# A minibinder for a Rid family hydrolase

The target, a Rid family hydrolase from Maricaulaceae, posed a mixed chemical problem. Its site combined an alanine-rich helix, charged and polar side chains, and a strand with backbone groups available for hydrogen bonding. A binder had to cover the nonpolar surface while accommodating the polar groups around it.

Target sequence: MKEGPHIWVSGTVAVGEDGQPFAPGDMEAQTRRCLEIIEAALKKLGADMRHVRRTRVFVTDMSAEAQAAFARAHSAVFGDCPPASALYGISALAGPDFLVEVEADAYLAADA

Starting binder, 93 residues: GNSADYDVELIARGDRVYARVIDKESGEVWEKSEPVGISNGEIEVDLDVGDGYVVRMFAMPNPNDPDYYSVDVNIYHKDENTAEIQTFRVKKQ

All structures and binding outcomes described here were computed predictions, not measurements. Target residues are labelled as such, and all others belong to the binder.

In the starting model, binder strand 7 paired with the target backbone through N81, A83 and I85, while strands 5 and 6 lay across the helix. Each trial mutated the working design, meaning the best design up to that point, and only improvements were carried forward.

## Trial 1: D46F+D72S+R89N

The D46F+D72S+R89N variant was predicted to bind less strongly than the starting design. D46 had grazed target A64, D72 had hydrogen-bonded to target H74 and S75, and R89 had formed a salt bridge with target D80. Disturbing these polar contacts may have hurt, but the variant had no reliable pose to inspect.

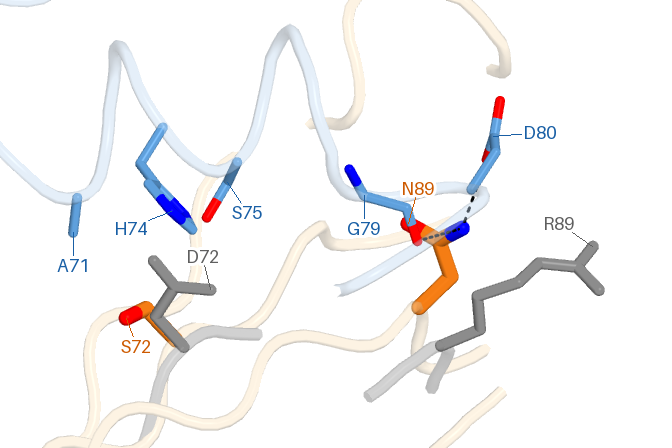
D72S and R89N near target A71, H74, S75 and D80, with old side chains gray, new ones orange and target residues blue. Here and below, any dashes link polar atoms that lie close in one sampled model; some don't hold up in repeat predictions, and the text doesn't count them.

## Trial 2: R56A

Against the working design, R56A was predicted to be worse. Arginine had lain against target A64 and Q67 and hydrogen-bonded to the backbone of target M62. Alanine only brushed target Q67, suggesting that this position needed a longer reach.

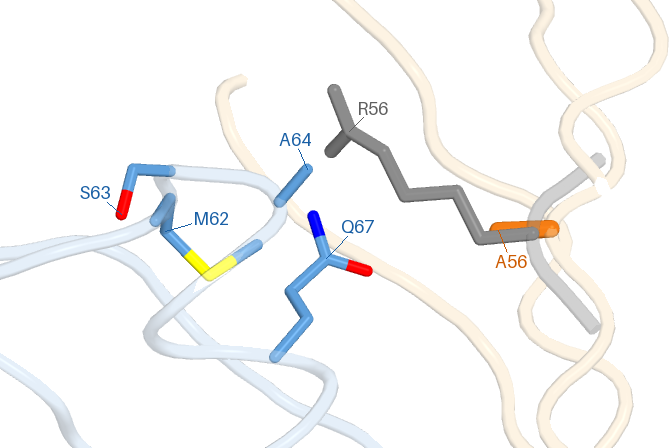
R56A beside target M62, S63, A64 and Q67.

## Trial 3: Y76K+I85K

Y76K+I85K was expected to make binding far weaker. Y76 had rested on target M62, and I85 on target F70, S85 and L87. The variant could not be placed with confidence, plausibly because burying lysine charges against this largely hydrophobic surface was costly.

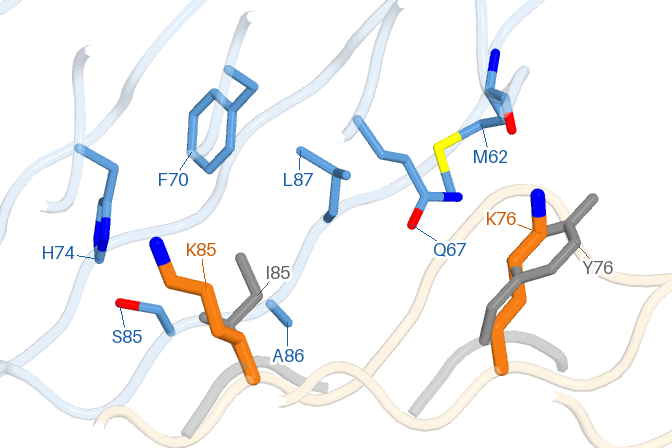
I85K and Y76K laid onto the earlier design's pose, near target M62, F70, S85 and L87.

## Trial 4: Y76M+A83K

The Y76M+A83K variant was modelled as a far weaker binder. Y76 had contacted target M62, while A83 had both packed against target L87 and paired with its backbone. Lysine may have crowded the paired strands, but with no dependable pose, the loss of the tyrosine ring remained equally suspect.

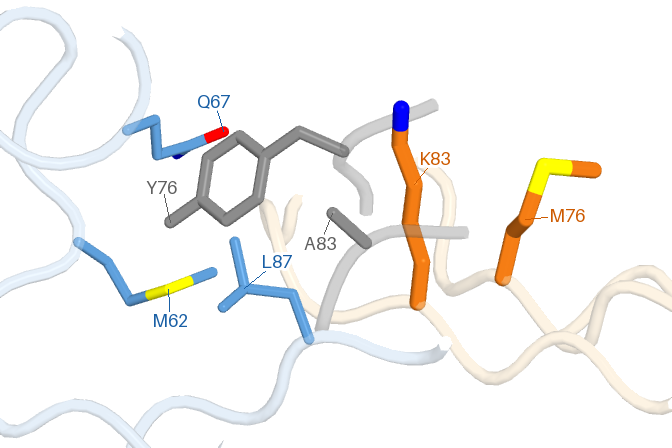
A83K and Y76M near target M62, Q67 and L87.

## Trial 5: M60I+N74V

The predicted effect of M60I+N74V was that binding stayed about the same. Residue 60 traded target A71 for A76 while staying on target R72 and S75. Valine lost N74's hydrogen bond to target Q67, but R56 switched from the backbone of target M62 to that glutamine, perhaps compensating.

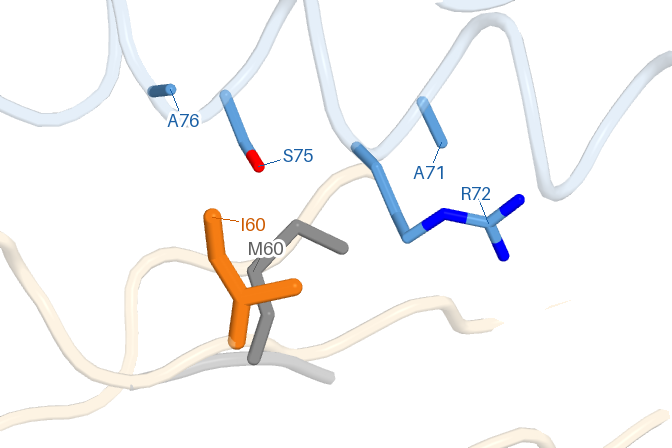
M60I beside target A71, R72, S75 and A76.

## Trial 6: M60Q+I85L

The M60Q+I85L variant bound less strongly in the prediction. Glutamine made only glancing contact with the helix that methionine had covered, and D72 lost its hydrogen bond to target H74. Leucine kept I85's contacts and added target A86, so position 60 was the likelier cause, though it was not isolated.

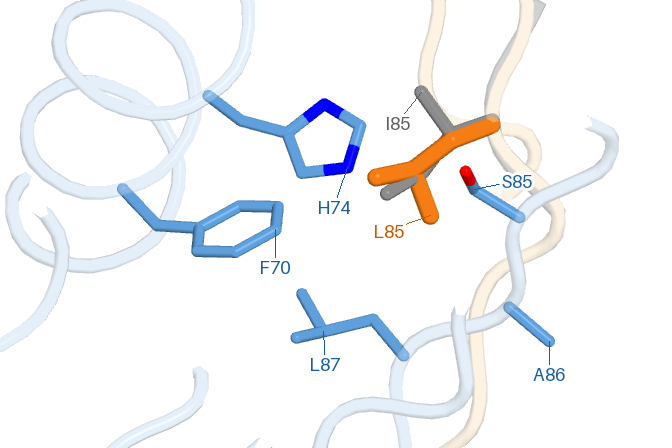
I85L among target F70, H74, S85, A86 and L87.

## Trial 7: Y76W+T87N

Compared with the working design, Y76W+T87N was computed to be worse. Y76 had sat against target M62 and T87 against target P82. A bulkier ring or a more polar amide might have fitted these nonpolar partners poorly, but the pose was too uncertain to tell.

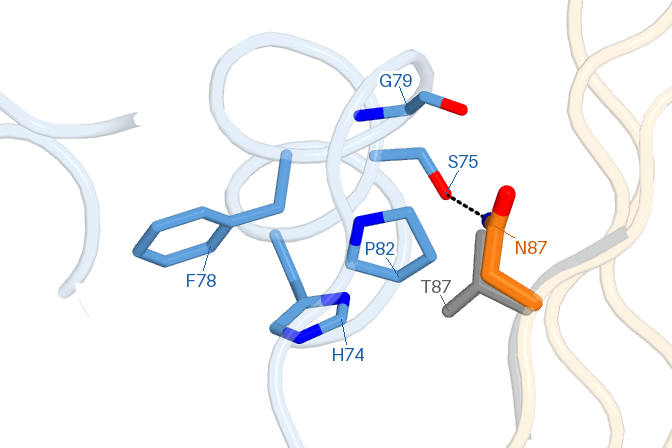
T87N near target H74, F78, G79 and P82.

## Trial 8: S70A

S70A was expected to weaken binding. Serine and alanine both only skimmed target S75 and G79, so the contacts did not explain the cost of removing the hydroxyl.

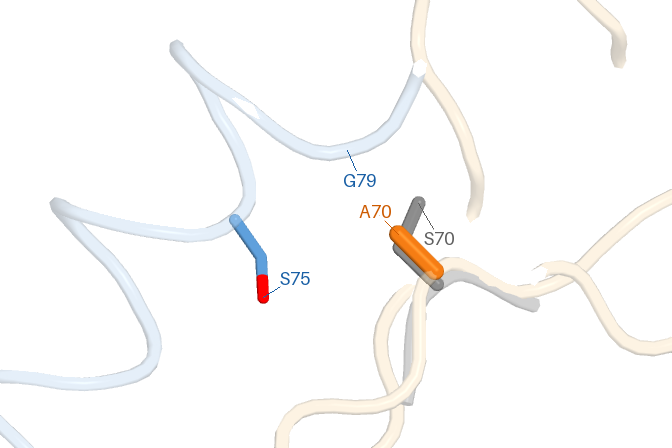
S70A beside target S75 and G79.

## Trial 9: N40T+A59G

The N40T+A59G variant was predicted to be a stronger binder and became the working design. Neither position touched the target steadily, before or after. Elsewhere, M60 moved from target A71 and S75 to A76, S70 settled against target S75, and D72 against target H74, while R56 lost its bond to target M62. Glycine may have let strand 5 adjust, but neither mutation was tested alone.

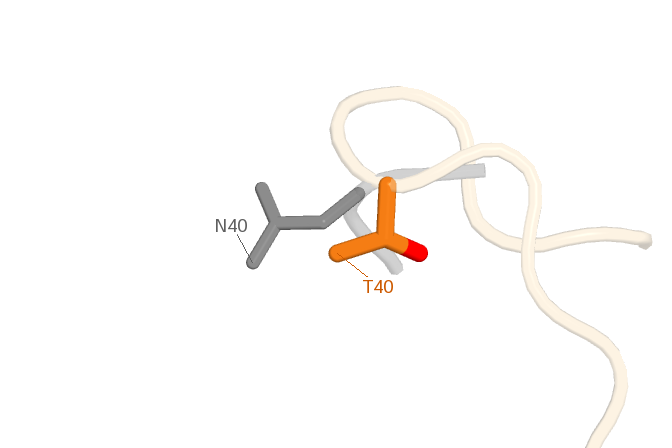
N40T, with no target residue close enough to draw.

## Trial 10: M60I

The computed effect of M60I was weaker binding. Methionine had spanned target R72 and A76, whereas isoleucine kept only the alanine contact. In this background, the shorter, branched side chain apparently lacked the reach.

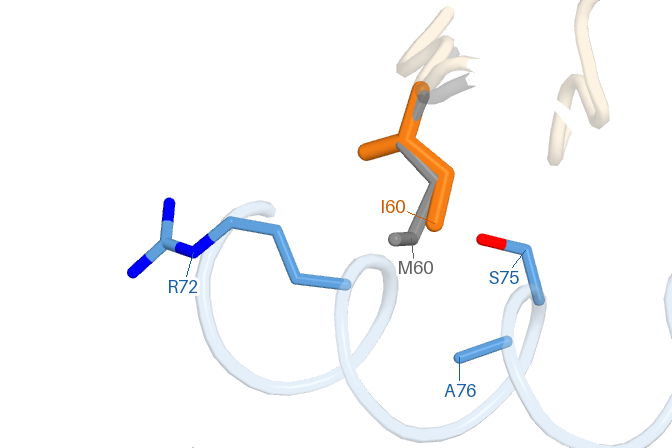
M60I near target R72, S75 and A76.

## Trial 11: S33E

The S33E variant was predicted to bind more strongly, and the mutation was kept. Neither side chain at this strand 3 position made lasting contact with the target. T87 gained packing against target F78, but the contacts did not reveal how the mutation helped.

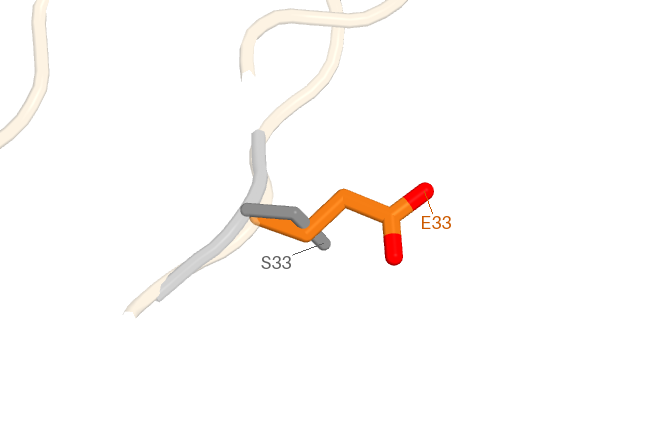
S33E, with no target residue near enough to show.

## Trial 12: F58I+N74Q

Against the working design, F58I+N74Q was modelled as far worse. Isoleucine stayed on target A68 and A71 but lost the ring's contact with target Q67, and residue 74 now hydrogen-bonded to that glutamine's backbone. On strand 7, A83 gained packing with target L87 while I85 lost target A86. Reduced coverage of the helix was a plausible cause, although the longer amide could have contributed.

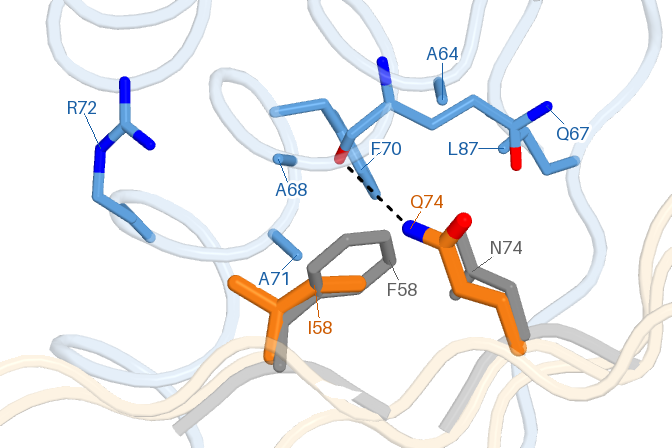
F58I and N74Q near target Q67, A68, A71 and L87.

## Trial 13: N74V+F88D

N74V+F88D was expected to leave binding about the same. Valine again gave up the hydrogen bond to target Q67, and R56 again supplied one. Residue 88 scarcely reached target G79 in either form, which may explain why a charge was tolerated.

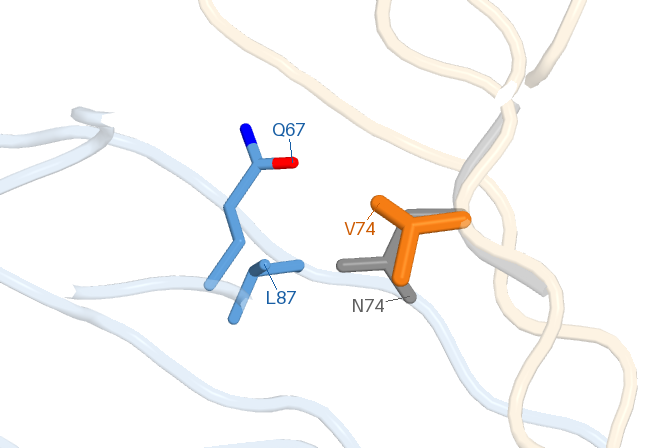
N74V beside target Q67 and L87.

## Trial 14: N62H+S70A+D72M

The N62H+S70A+D72M variant was a stronger binder in the model, and all three mutations were carried forward. Histidine kept N62's hydrogen bond to target D80, added one to the backbone of target G79, and packed against both. Alanine gave up the bond that S70 had by then formed with the backbone of target S75.

Aspartate 72 had contacted target A71, H74 and S75, hydrogen-bonding to the histidine; methionine instead lay against target F70, A71 and H74. The new contacts apparently outweighed the losses, which included R89's salt bridge with target D80.

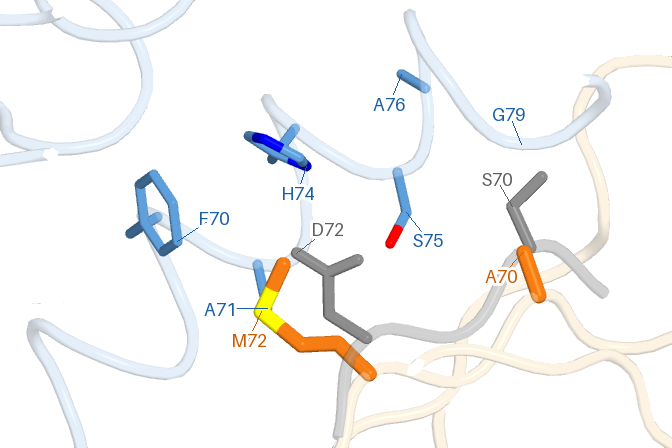
D72M and S70A near target F70, A71, H74 and S75.

## Trial 15: R56Y+Y76F+N81G

The predicted effect of R56Y+Y76F+N81G was far weaker binding. Residue 56 moved its hydrogen bond from the backbone of target M62 to that of target A64. F76 only grazed target M62, and G81 lost N81's packing on target M62 and G89 while keeping the backbone pairing. All three mutations thus loosened contact with the same methionine, a possible shared cause.

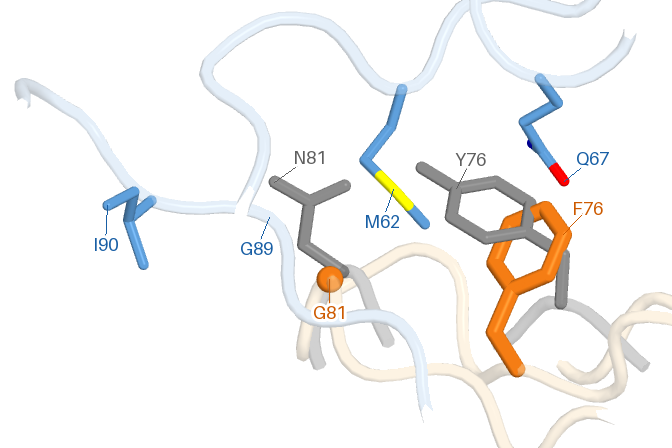
N81G and Y76F near target M62, Q67, G89 and I90.

## Trial 16: M72D

The M72D variant was computed to bind less strongly. Aspartate recovered its hydrogen bond to target H74, and the R89 salt bridge returned, but residue 72 no longer reached target F70 and H62 lost its bond to target G79. This reversal isolated a benefit of methionine, probably because nonpolar packing suited the spot better than a partly buried charge.

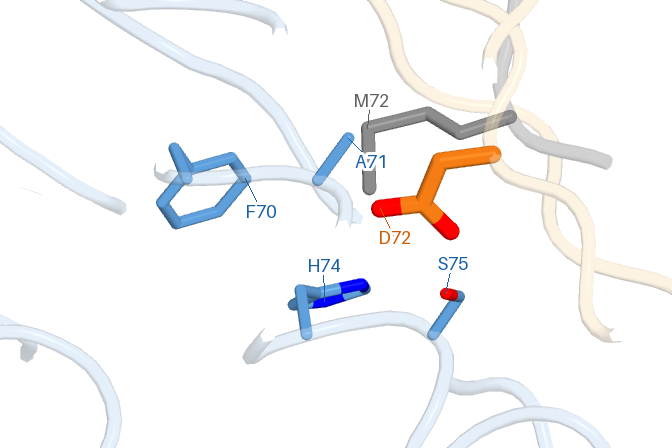
M72D beside target F70, A71, H74 and S75.

## Trial 17: N74V

Relative to the working design, N74V was predicted to be about equivalent, so N74 stayed. Valine lightly touched target Q67 and L87. As in both earlier valine variants, R56 took over hydrogen bonding to target Q67, suggesting that either binder residue could provide it.

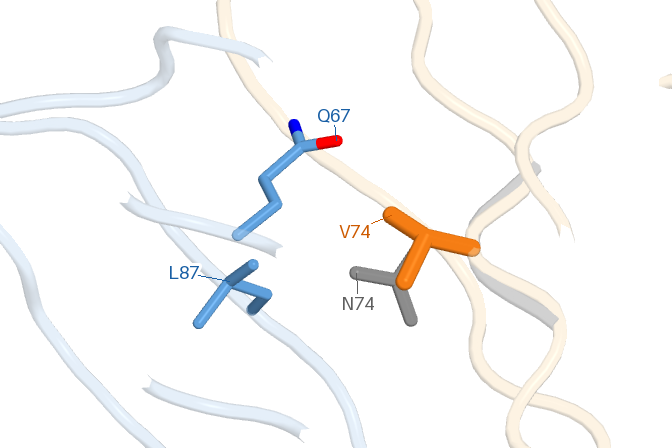
N74V near target Q67 and L87.

## Trial 18: F58L+N81D

F58L+N81D was expected to weaken binding greatly. F58 had covered target Q67, A68 and A71, and N81 had nestled against target M62 and G89. No trustworthy pose emerged, so the lost ring, the new charge beside methionine, or both could have been responsible.

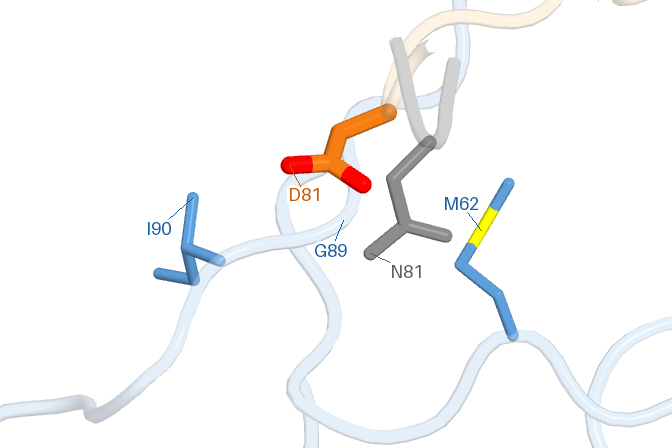
N81D beside target M62, G89 and I90.

## Trial 19: E42R+M60I

The E42R+M60I variant was predicted to be a stronger binder and was adopted. Isoleucine matched methionine's contacts with target R72, S75 and A76. Residue 42 still lay against target R72, but a salt bridge became a close pair of positive charges, so the contacts did not explain the gain. M60I alone had hurt in an earlier background, which was not enough to credit E42R here.

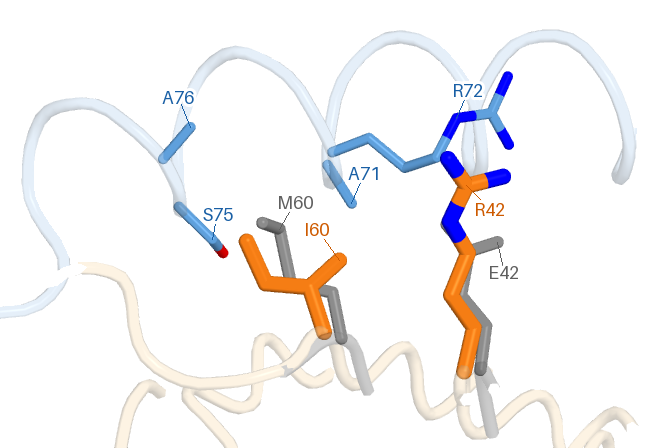
M60I and E42R near target A71, R72, S75 and A76.

## The resulting design

The best design carried S33E+N40T+E42R+A59G+M60I+N62H+S70A+D72M. It was predicted to bind far better than the start, with a confidently modelled interface.

Final sequence: GNSADYDVELIARGDRVYARVIDKESGEVWEKEEPVGISTGRIEVDLDVGDGYVVRMFGIPHPNDPDYYAVMVNIYHKDENTAEIQTFRVKKQ

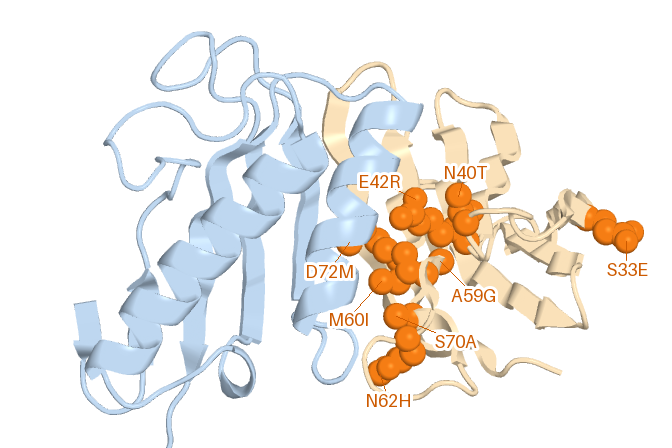
The final complex, with the target pale blue, the binder pale orange and side chains that differ from the start as orange spheres.

## What the target wants from a binder

The predictions favored a strand paired with the target through N81, A83 and I85, with I85 providing hydrophobic packing and Y76 and N81 covering target M62. Across the helix, they favored a long arginine at 56, an aromatic ring at 58, methionine at 72, and methionine or isoleucine at 60, depending on the background. H62 and N64 supplied polar partners for target D80, while position 74 accepted asparagine or valine. S33E and N40T+A59G helped without steady contact.

The predictions disfavored shortening R56, restoring aspartate at 72 and making S70A alone. The largest losses came from combinations that put charges at 76, 81, 83 or 85, replaced F58 with an aliphatic residue, or loosened packing around target M62. Those changes were not tested singly, but the predictions argued most strongly for avoiding them.